# Substitutions in a minibinder against an Ignavibacteriales nucleotidyltransferase family protein

Target sequence, possibly one domain of the protein: MSRSELIKILKTLNEETRQKFRGRIVGLFGSYARGDQNETSDVDLLIEKEENISIFVLGGLKVFLEEKLNKRVDIVTTSALRKEIESQIMNELIYL

Starting binder, 77 residues: SMEELLREFRRAAERFRDADDLFRYFQRIARRHRDRRLVRFLRAELRVARRNNESFEELAESFRNNLRDELERFLSQ

The predicted pose of the binder on its target:
Amino acid sequence: MSRSELIKILKTLNEETRQKFRGRIVGLFGSYARGDQNETSDVDLLIEKEENISIFVLGGLKVFLEEKLNKRVDIVTTSALRKEIESQIMNELIYL
Amino acid sequence: SMEELLREFRRAAERFRDADDLFRYFQRIARRHRDRRLVRFLRAELRVARRNNESFEELAESFRNNLRDELERFLSQ
């Protein structure tokens, strides 16, 4: 799957993500954002969740996205960014 | 049944000391029920929590407040 194909699919999934999981796919990072992905690469996503929603909701989102993409999905929340790795992710982030 | 699973989890969670105990419990549940969607759902929950630095206490609180609704939502898809 190419980066441009992935981005198209993610944009169409974002409305369902918001409605069913109260989250939003903010952007893509990692190998797909850099363009050095292979067939086994994770899809790395930055997700914004509503502050009153527990992280528990995002496990269901991970499974949902993996089923739609047929790829492993790794989710980092915007709140976790402020804690540890913000600059690395933000430097490569492709906003959706 | 979902109600039996949740009741069993609540009782077991009183003995858990950390997230590894919770993970081992979910692995036991997964083997017993032979439900691949349930296994995948529970495993995904733990991976997201660990990736985003959720403590065991935060995860346990989330389970008490939200697990029934989220599990039902997941299984109904």
């Amino acid at each position: 799957m190419s980066r441009s194909e992935l981005i198209k699919i993610l944009k169409t999934l974002n409305e369902e993500t918001r409605q069913k999981f109260r989250g939003r796919i903010v952007g893509l990072f990692g190998s797909y954002a850099r363009g050095d992905q292979n067939e086994t690469s994770d899809v790395d996503l930055l997700i914004e969740k509503e502050e009153n929603i527990s992280i528990f909701v995002l496990g269901g989102l991970k499974v949902f996205l993996e089923e739609k993409l047929n790829k492993r999905v790794d989710i980092v929340t915007t709140s976790a960014l402020r804690k540890e790795i913000e600059s690395q992710i933000m430097n490569e982030l492709i906003y959706l | 049944s979902m109600e039996e699973l949740l009741r069993e989890f609540r009782r077991a969670a009183e003995r858990f000391r950390d997230a590894d105990d919770l993970f081992r419990y979910f692995q036991r549940i997964a083997r017993r029920h032979r439900d691949r969607r349930l296994v995948r759902f529970l495993r995904a929950e733990l991976r997201v929590a660990r990736r985003n630095n959720e403590s065991f206490e935060e995860l346990a609180e989330s389970f008490r407040n939200n697990l029934r609704d989220e599990l039902e939502r997941f299984l109904s898809q």

The site centered on a target helix bearing I55, F56, G59, G60, K62 and V63, beside a strand running from D74 to T77. The binder lay across it with helices 3 and 4 and their connecting loop. All structures and binding effects described here were computed, and none was measured in a laboratory.

## Candidate 1: R47V

Binder R47, on helix 3, rested against target K62, bringing two positive charges together. Valine left predicted affinity about the same, and the starting binder remained the working design. V47 still touched K62 without the repulsion, while binder L67 lost contact with target F56.

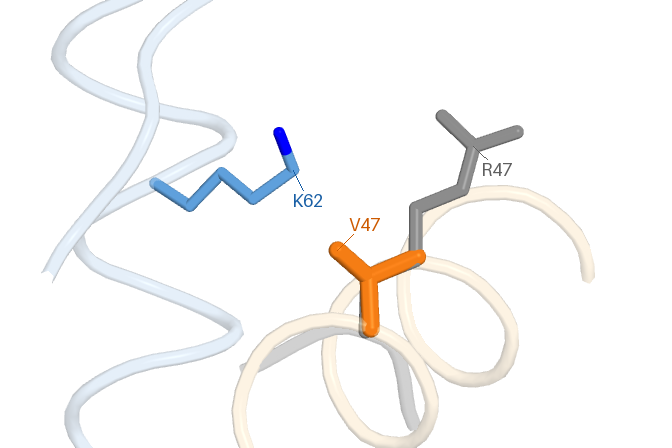
R47V beside target K62, with the old side chain gray, the new one orange and the target blue. Only one of the repeated predictions is pictured each time, with dashes for its possible hydrogen bonds; the text goes by what most predictions agree on, which may be fewer bonds.

## Candidate 2: A44D/E70A

Binder A44 sat against target G59 and K62, and E70, on helix 4, touched target F56. The pair was predicted to bind far worse and was dropped. The model could not place the binder reliably. Aspartate may have been too large and polar for alanine's close fit, though E70A could have contributed.

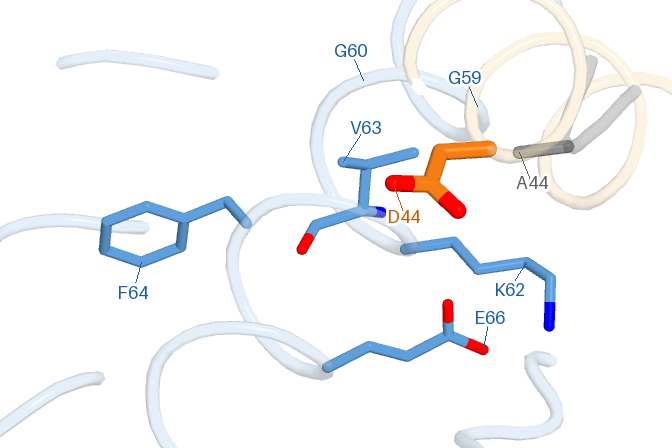
A44D overlaid on the earlier pose, near target G59, G60, K62 and V63.

## Candidate 3: R51I/E54R

Binder R51 formed a salt bridge with target D74 and touched V76, while loop residue E54 met target I55. Predicted affinity hardly moved, so neither substitution was kept. I51 still touched D74 and V76, and R54 only grazed I55. Binder R47 took over the bridge to D74, possibly masking its loss.

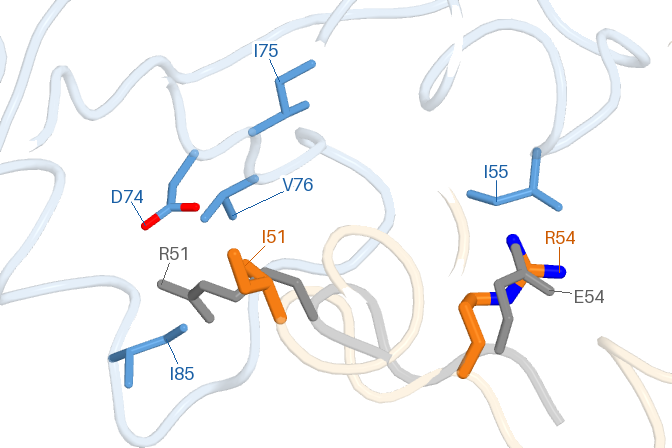
R51I/E54R with target I55, D74 and V76.

## Candidate 4: V48K/R73E

Binder V48 nestled among target I55, L58 and K62; R73, on helix 4, had no lasting target contact. This candidate scored far below the working design in predicted binding and was discarded. Its placement was uncertain. Burying a charge beside target K62 was a plausible cause, but V48K was not tested alone.

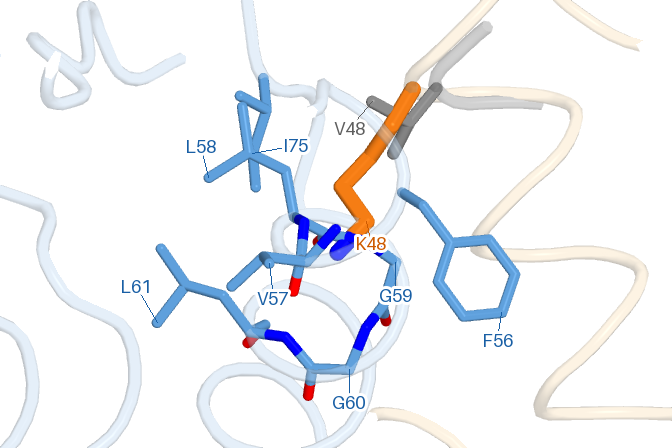
V48K overlaid on the earlier pose, near target L58, G59 and I75.

## Candidate 5: N52S/L67I

Binder N52 hydrogen-bonded to target T77 and to the backbone of I75 and T77, while L67 touched target F56. The substitutions were predicted to diminish binding and were not retained. No dependable complex emerged. Serine may have been too short to bridge the strand, or branched isoleucine may have disturbed helix 4.

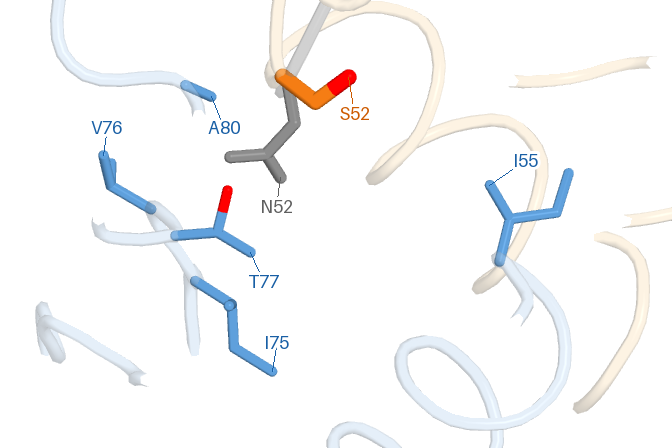
N52S beside target I75, V76, T77 and A80.

## Candidate 6: N53G/S62D

Binder N53, in the loop, hydrogen-bonded to target E84, and S62, on helix 4, to target S54. Predicted affinity was higher, and this became the working design. G53 gave up its target contact, but D62 kept the S54 bond, touched F56 and added a hydrogen bond to the I55 backbone. Aspartate suits the exposed backbone NH groups at the start of a helix, and glycine may have eased the turn; their contributions were not separated.

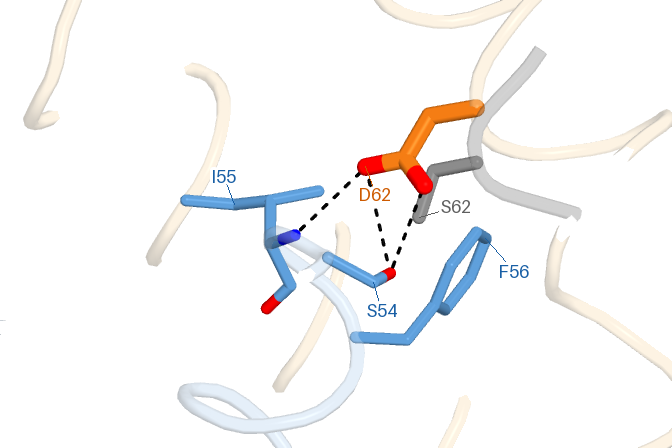
S62D with target S54, I55 and F56.

## Candidate 7: V48H/E54F

Binder V48 occupied the patch formed by target I55, L58 and K62, and E54 lay near target I55. The candidate was predicted to bind far worse and was set aside. Its binding mode was unresolved. As with lysine, a larger polar residue may have fitted poorly at position 48, although E54F could have shared responsibility.

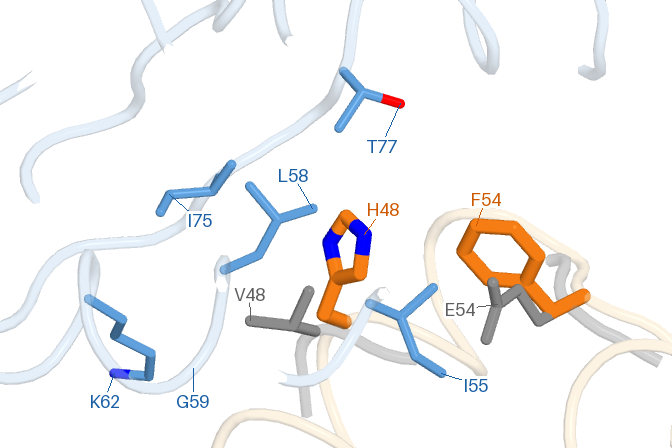
V48H/E54F near target I55, L58, G59 and K62.

## Candidate 8: N52D/F74Y

Binder N52 bonded to the target strand, and F74, on helix 4, touched target V63. Predicted affinity was far lower, so the working design stood. The binder had no trustworthy placement. Aspartate lacks asparagine's amide NH2 and cannot donate to backbone carbonyls, a possible explanation, though tyrosine's added hydroxyl was not ruled out.

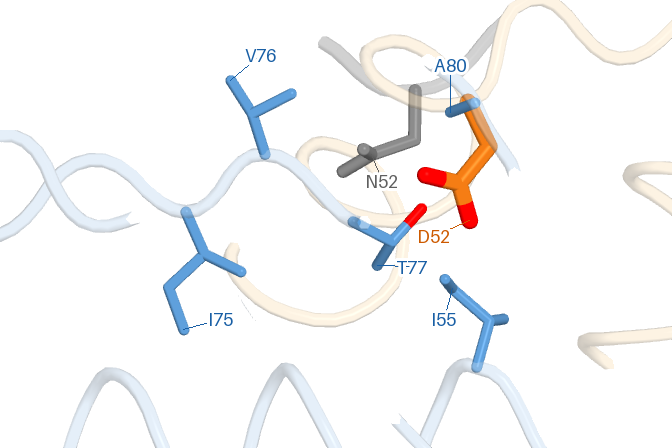
N52D overlaid on the earlier pose, beside target I75, V76 and T77.

## Candidate 9: Q27I/N66H

Binder Q27, on helix 2, lay outside the interface, while N66, on helix 4, touched target S54. Modelled binding was essentially unchanged, and both were left behind. I27 stayed clear of the target and H66 preserved the S54 contact, suggesting some tolerance there.

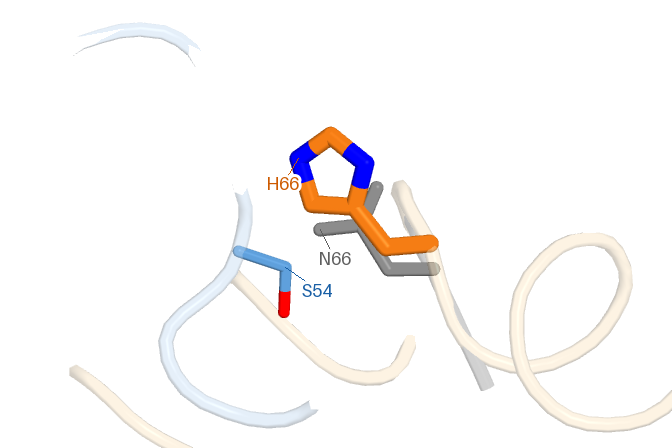
N66H beside target S54.

## Candidate 10: E45T

Binder E45, on helix 3, lay against target F56 and G59 and hydrogen-bonded to the G59 backbone. Threonine was predicted to boost binding greatly and entered the working design. T45 touched target I55 and F56, and binder A49 now reached I55 too. A compact, uncharged side chain probably suited this hydrophobic surface and let the helix settle closer, outweighing the lost bond.

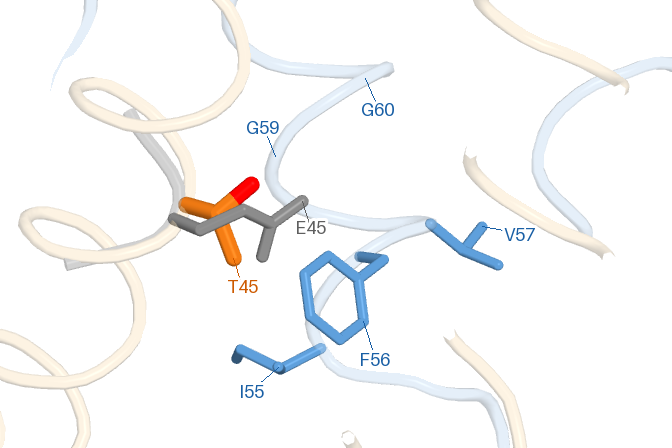
E45T with target I55, F56 and G59.

## Candidate 11: E54R/F63L

Binder E54 only brushed target I55, and F63, on helix 4, met target F56. This pair scored level with the working design in predicted binding and was not adopted. R54 leaned on I55 but approached the like charge of target K49, perhaps offsetting any benefit. L63 maintained contact with F56, joined by binder F23.

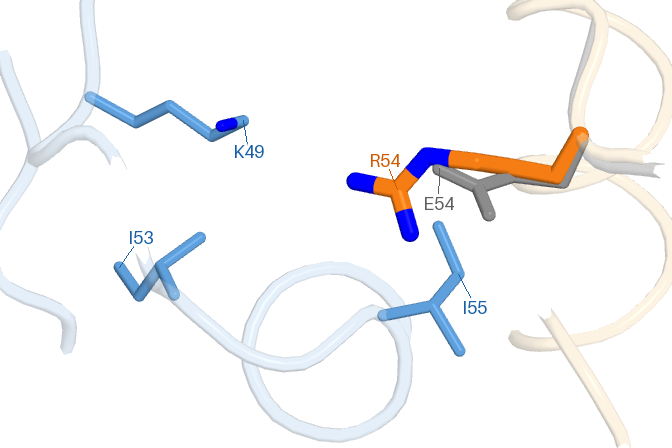
E54R near target K49, I53 and I55.

## Candidate 12: R37Y/F63V

Binder R37, on helix 3, formed a salt bridge with target E67, and F63 touched target F56. Little change in affinity was predicted, and the working design stayed. Y37 traded the bridge for contact with target V63, while binder V63 still reached F56. Binder F23 and F74 gained contacts with target F56 and G60, respectively, perhaps compensating for the lost bridge and a lost bond from binder D62 to target S54.

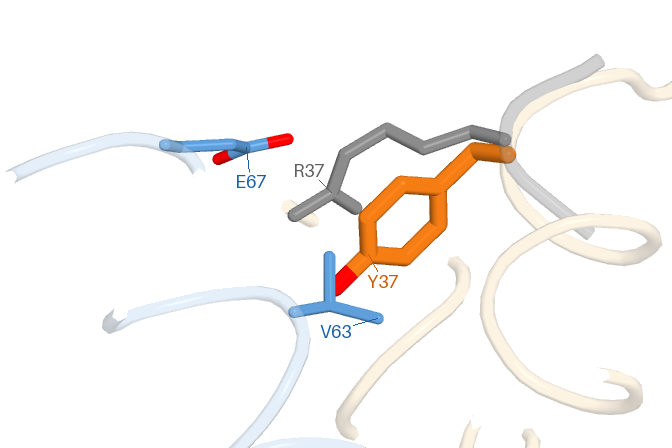
R37Y with target V63 and E67.

## Candidate 13: R47V/E54Y

Binder R47 touched target K62 and sat near the like charge of target R72; E54 scarcely reached target I55. The combination was predicted to bind better and became the working design. V47 kept the K62 contact without the repulsion, and Y54 rested against I55. R47V alone had been neutral, which hinted at a role for tyrosine, but that test used a different background.

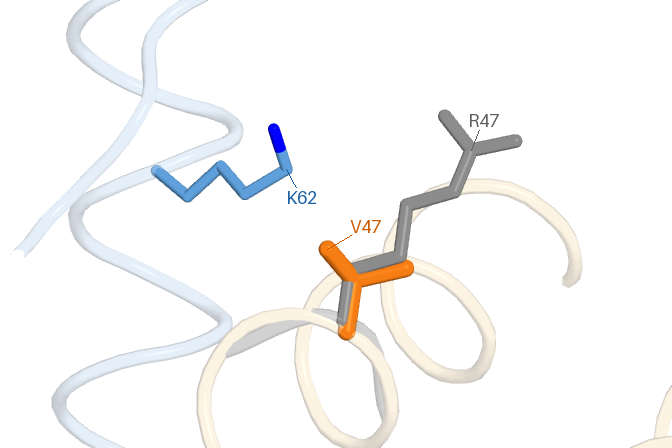
R47V beside target K62.

## Candidate 14: F41E

Binder F41, on helix 3, covered target F56, G59 and G60. With glutamate, predicted affinity was lower, and phenylalanine was retained. E41 touched only target V63, while binder E70 and F74 lost contact with target S54 and V63, respectively. Glycines leave a flat surface that an aromatic ring probably covered better than a carboxylate.

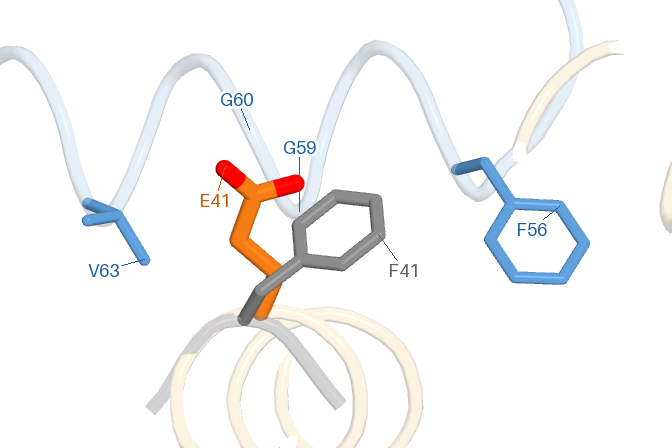
F41E with target F56, G59, G60 and V63.

## Candidate 15: H33A/A60R

Neither binder H33, on helix 2, nor A60, on helix 4, consistently touched the target. Predicted binding stayed about the same, and the pair was not carried forward. The replacements also made no lasting contact, which likely explained the indifference.

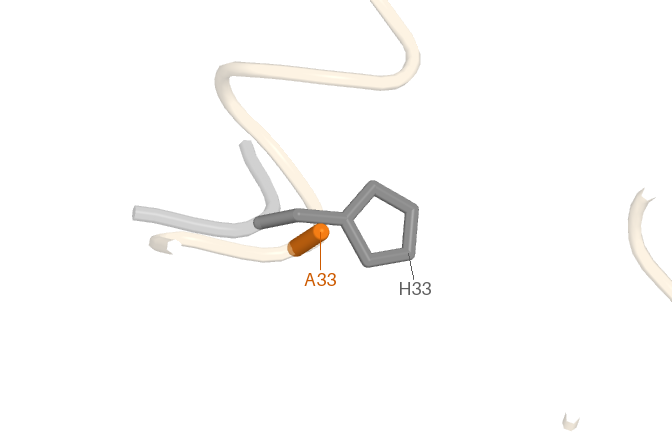
H33A, with no target residue close enough to be drawn.

## Candidate 16: R24N/E70D

Binder R24, on helix 2, was off the interface, and E70 touched target S54 and F56. The candidate was predicted to bind about equally well and was passed over. D70 still met F56 and gained a hydrogen bond to S54 as binder D62 lost its own, apparently an even exchange.

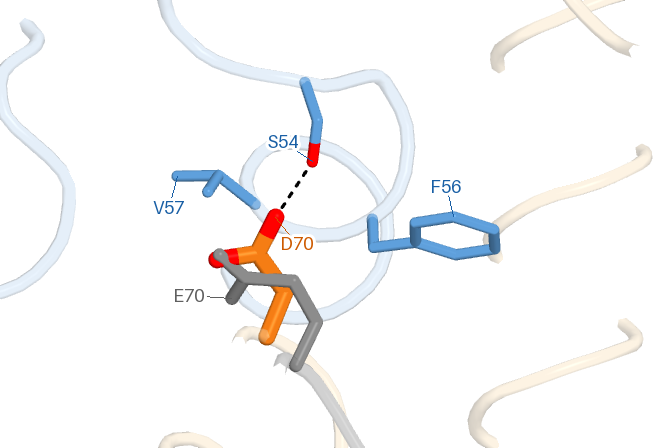
E70D near target S54, F56 and V57.

## Candidate 17: T45F

Binder T45 sat against target I55 and F56. Phenylalanine was predicted to diminish binding, so threonine stayed. F45 touched the same two residues, so its partners did not explain the drop. Since both glutamate and phenylalanine fared worse than threonine, small size may have mattered more than hydrophobicity.

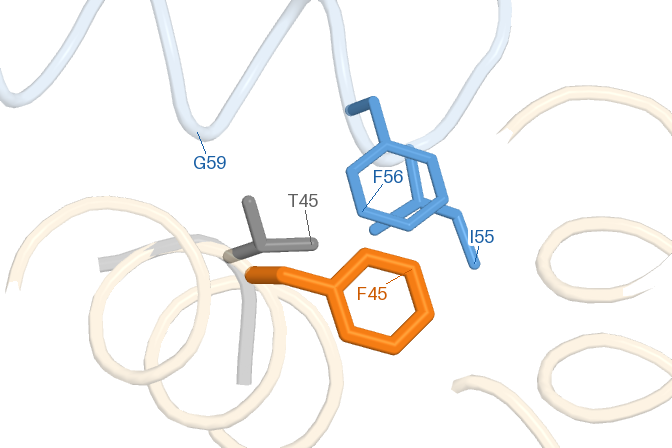
T45F with target I55, F56 and G59.

## The resulting design

The best design was candidate 13, carrying E45T/R47V/N53G/E54Y/S62D. It was predicted to bind far better than the starting binder, with a confidently modelled interface.

Final sequence: SMEELLREFRRAAERFRDADDLFRYFQRIARRHRDRRLVRFLRATLVVARRNGYSFEELAEDFRNNLRDELERFLSQ

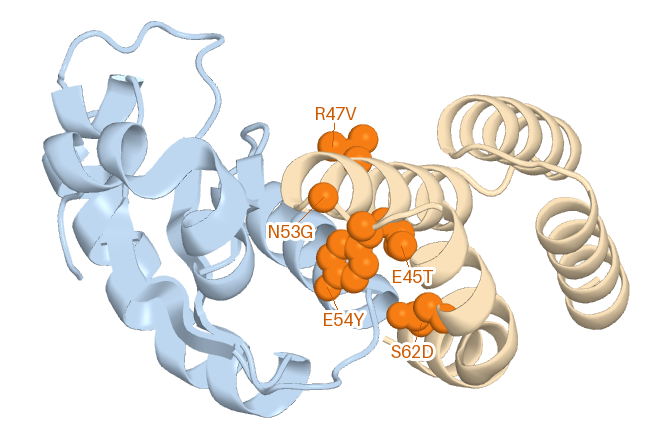
The final complex, with the target pale blue, the binder pale orange and side chains that differ from the start as orange spheres.

## What this target wants

The predictions favored close, uncharged cover of target I55, F56, G59 and G60: an aromatic ring at binder position 41 and compact threonine at 45, each supported by single substitutions. Evidence from pairs favored keeping small nonpolar A44 and V48 against the target helix, and N52 for hydrogen bonds to the strand at target I75 and T77.

Around the edges, the predictions favored aspartate at binder 62 near the start of the target helix, together with glycine at 53, and tyrosine at 54 over target I55, together with valine at 47. Binder position 63 accepted smaller hydrophobic residues, and the salt bridges from binder R37 and R51 appeared replaceable.

The predictions argued against glutamate at binder 41 and against glutamate or a bulky ring at 45. Less certainly, they disfavored charged or larger polar residues at 44 and 48, and losing the amide at 52.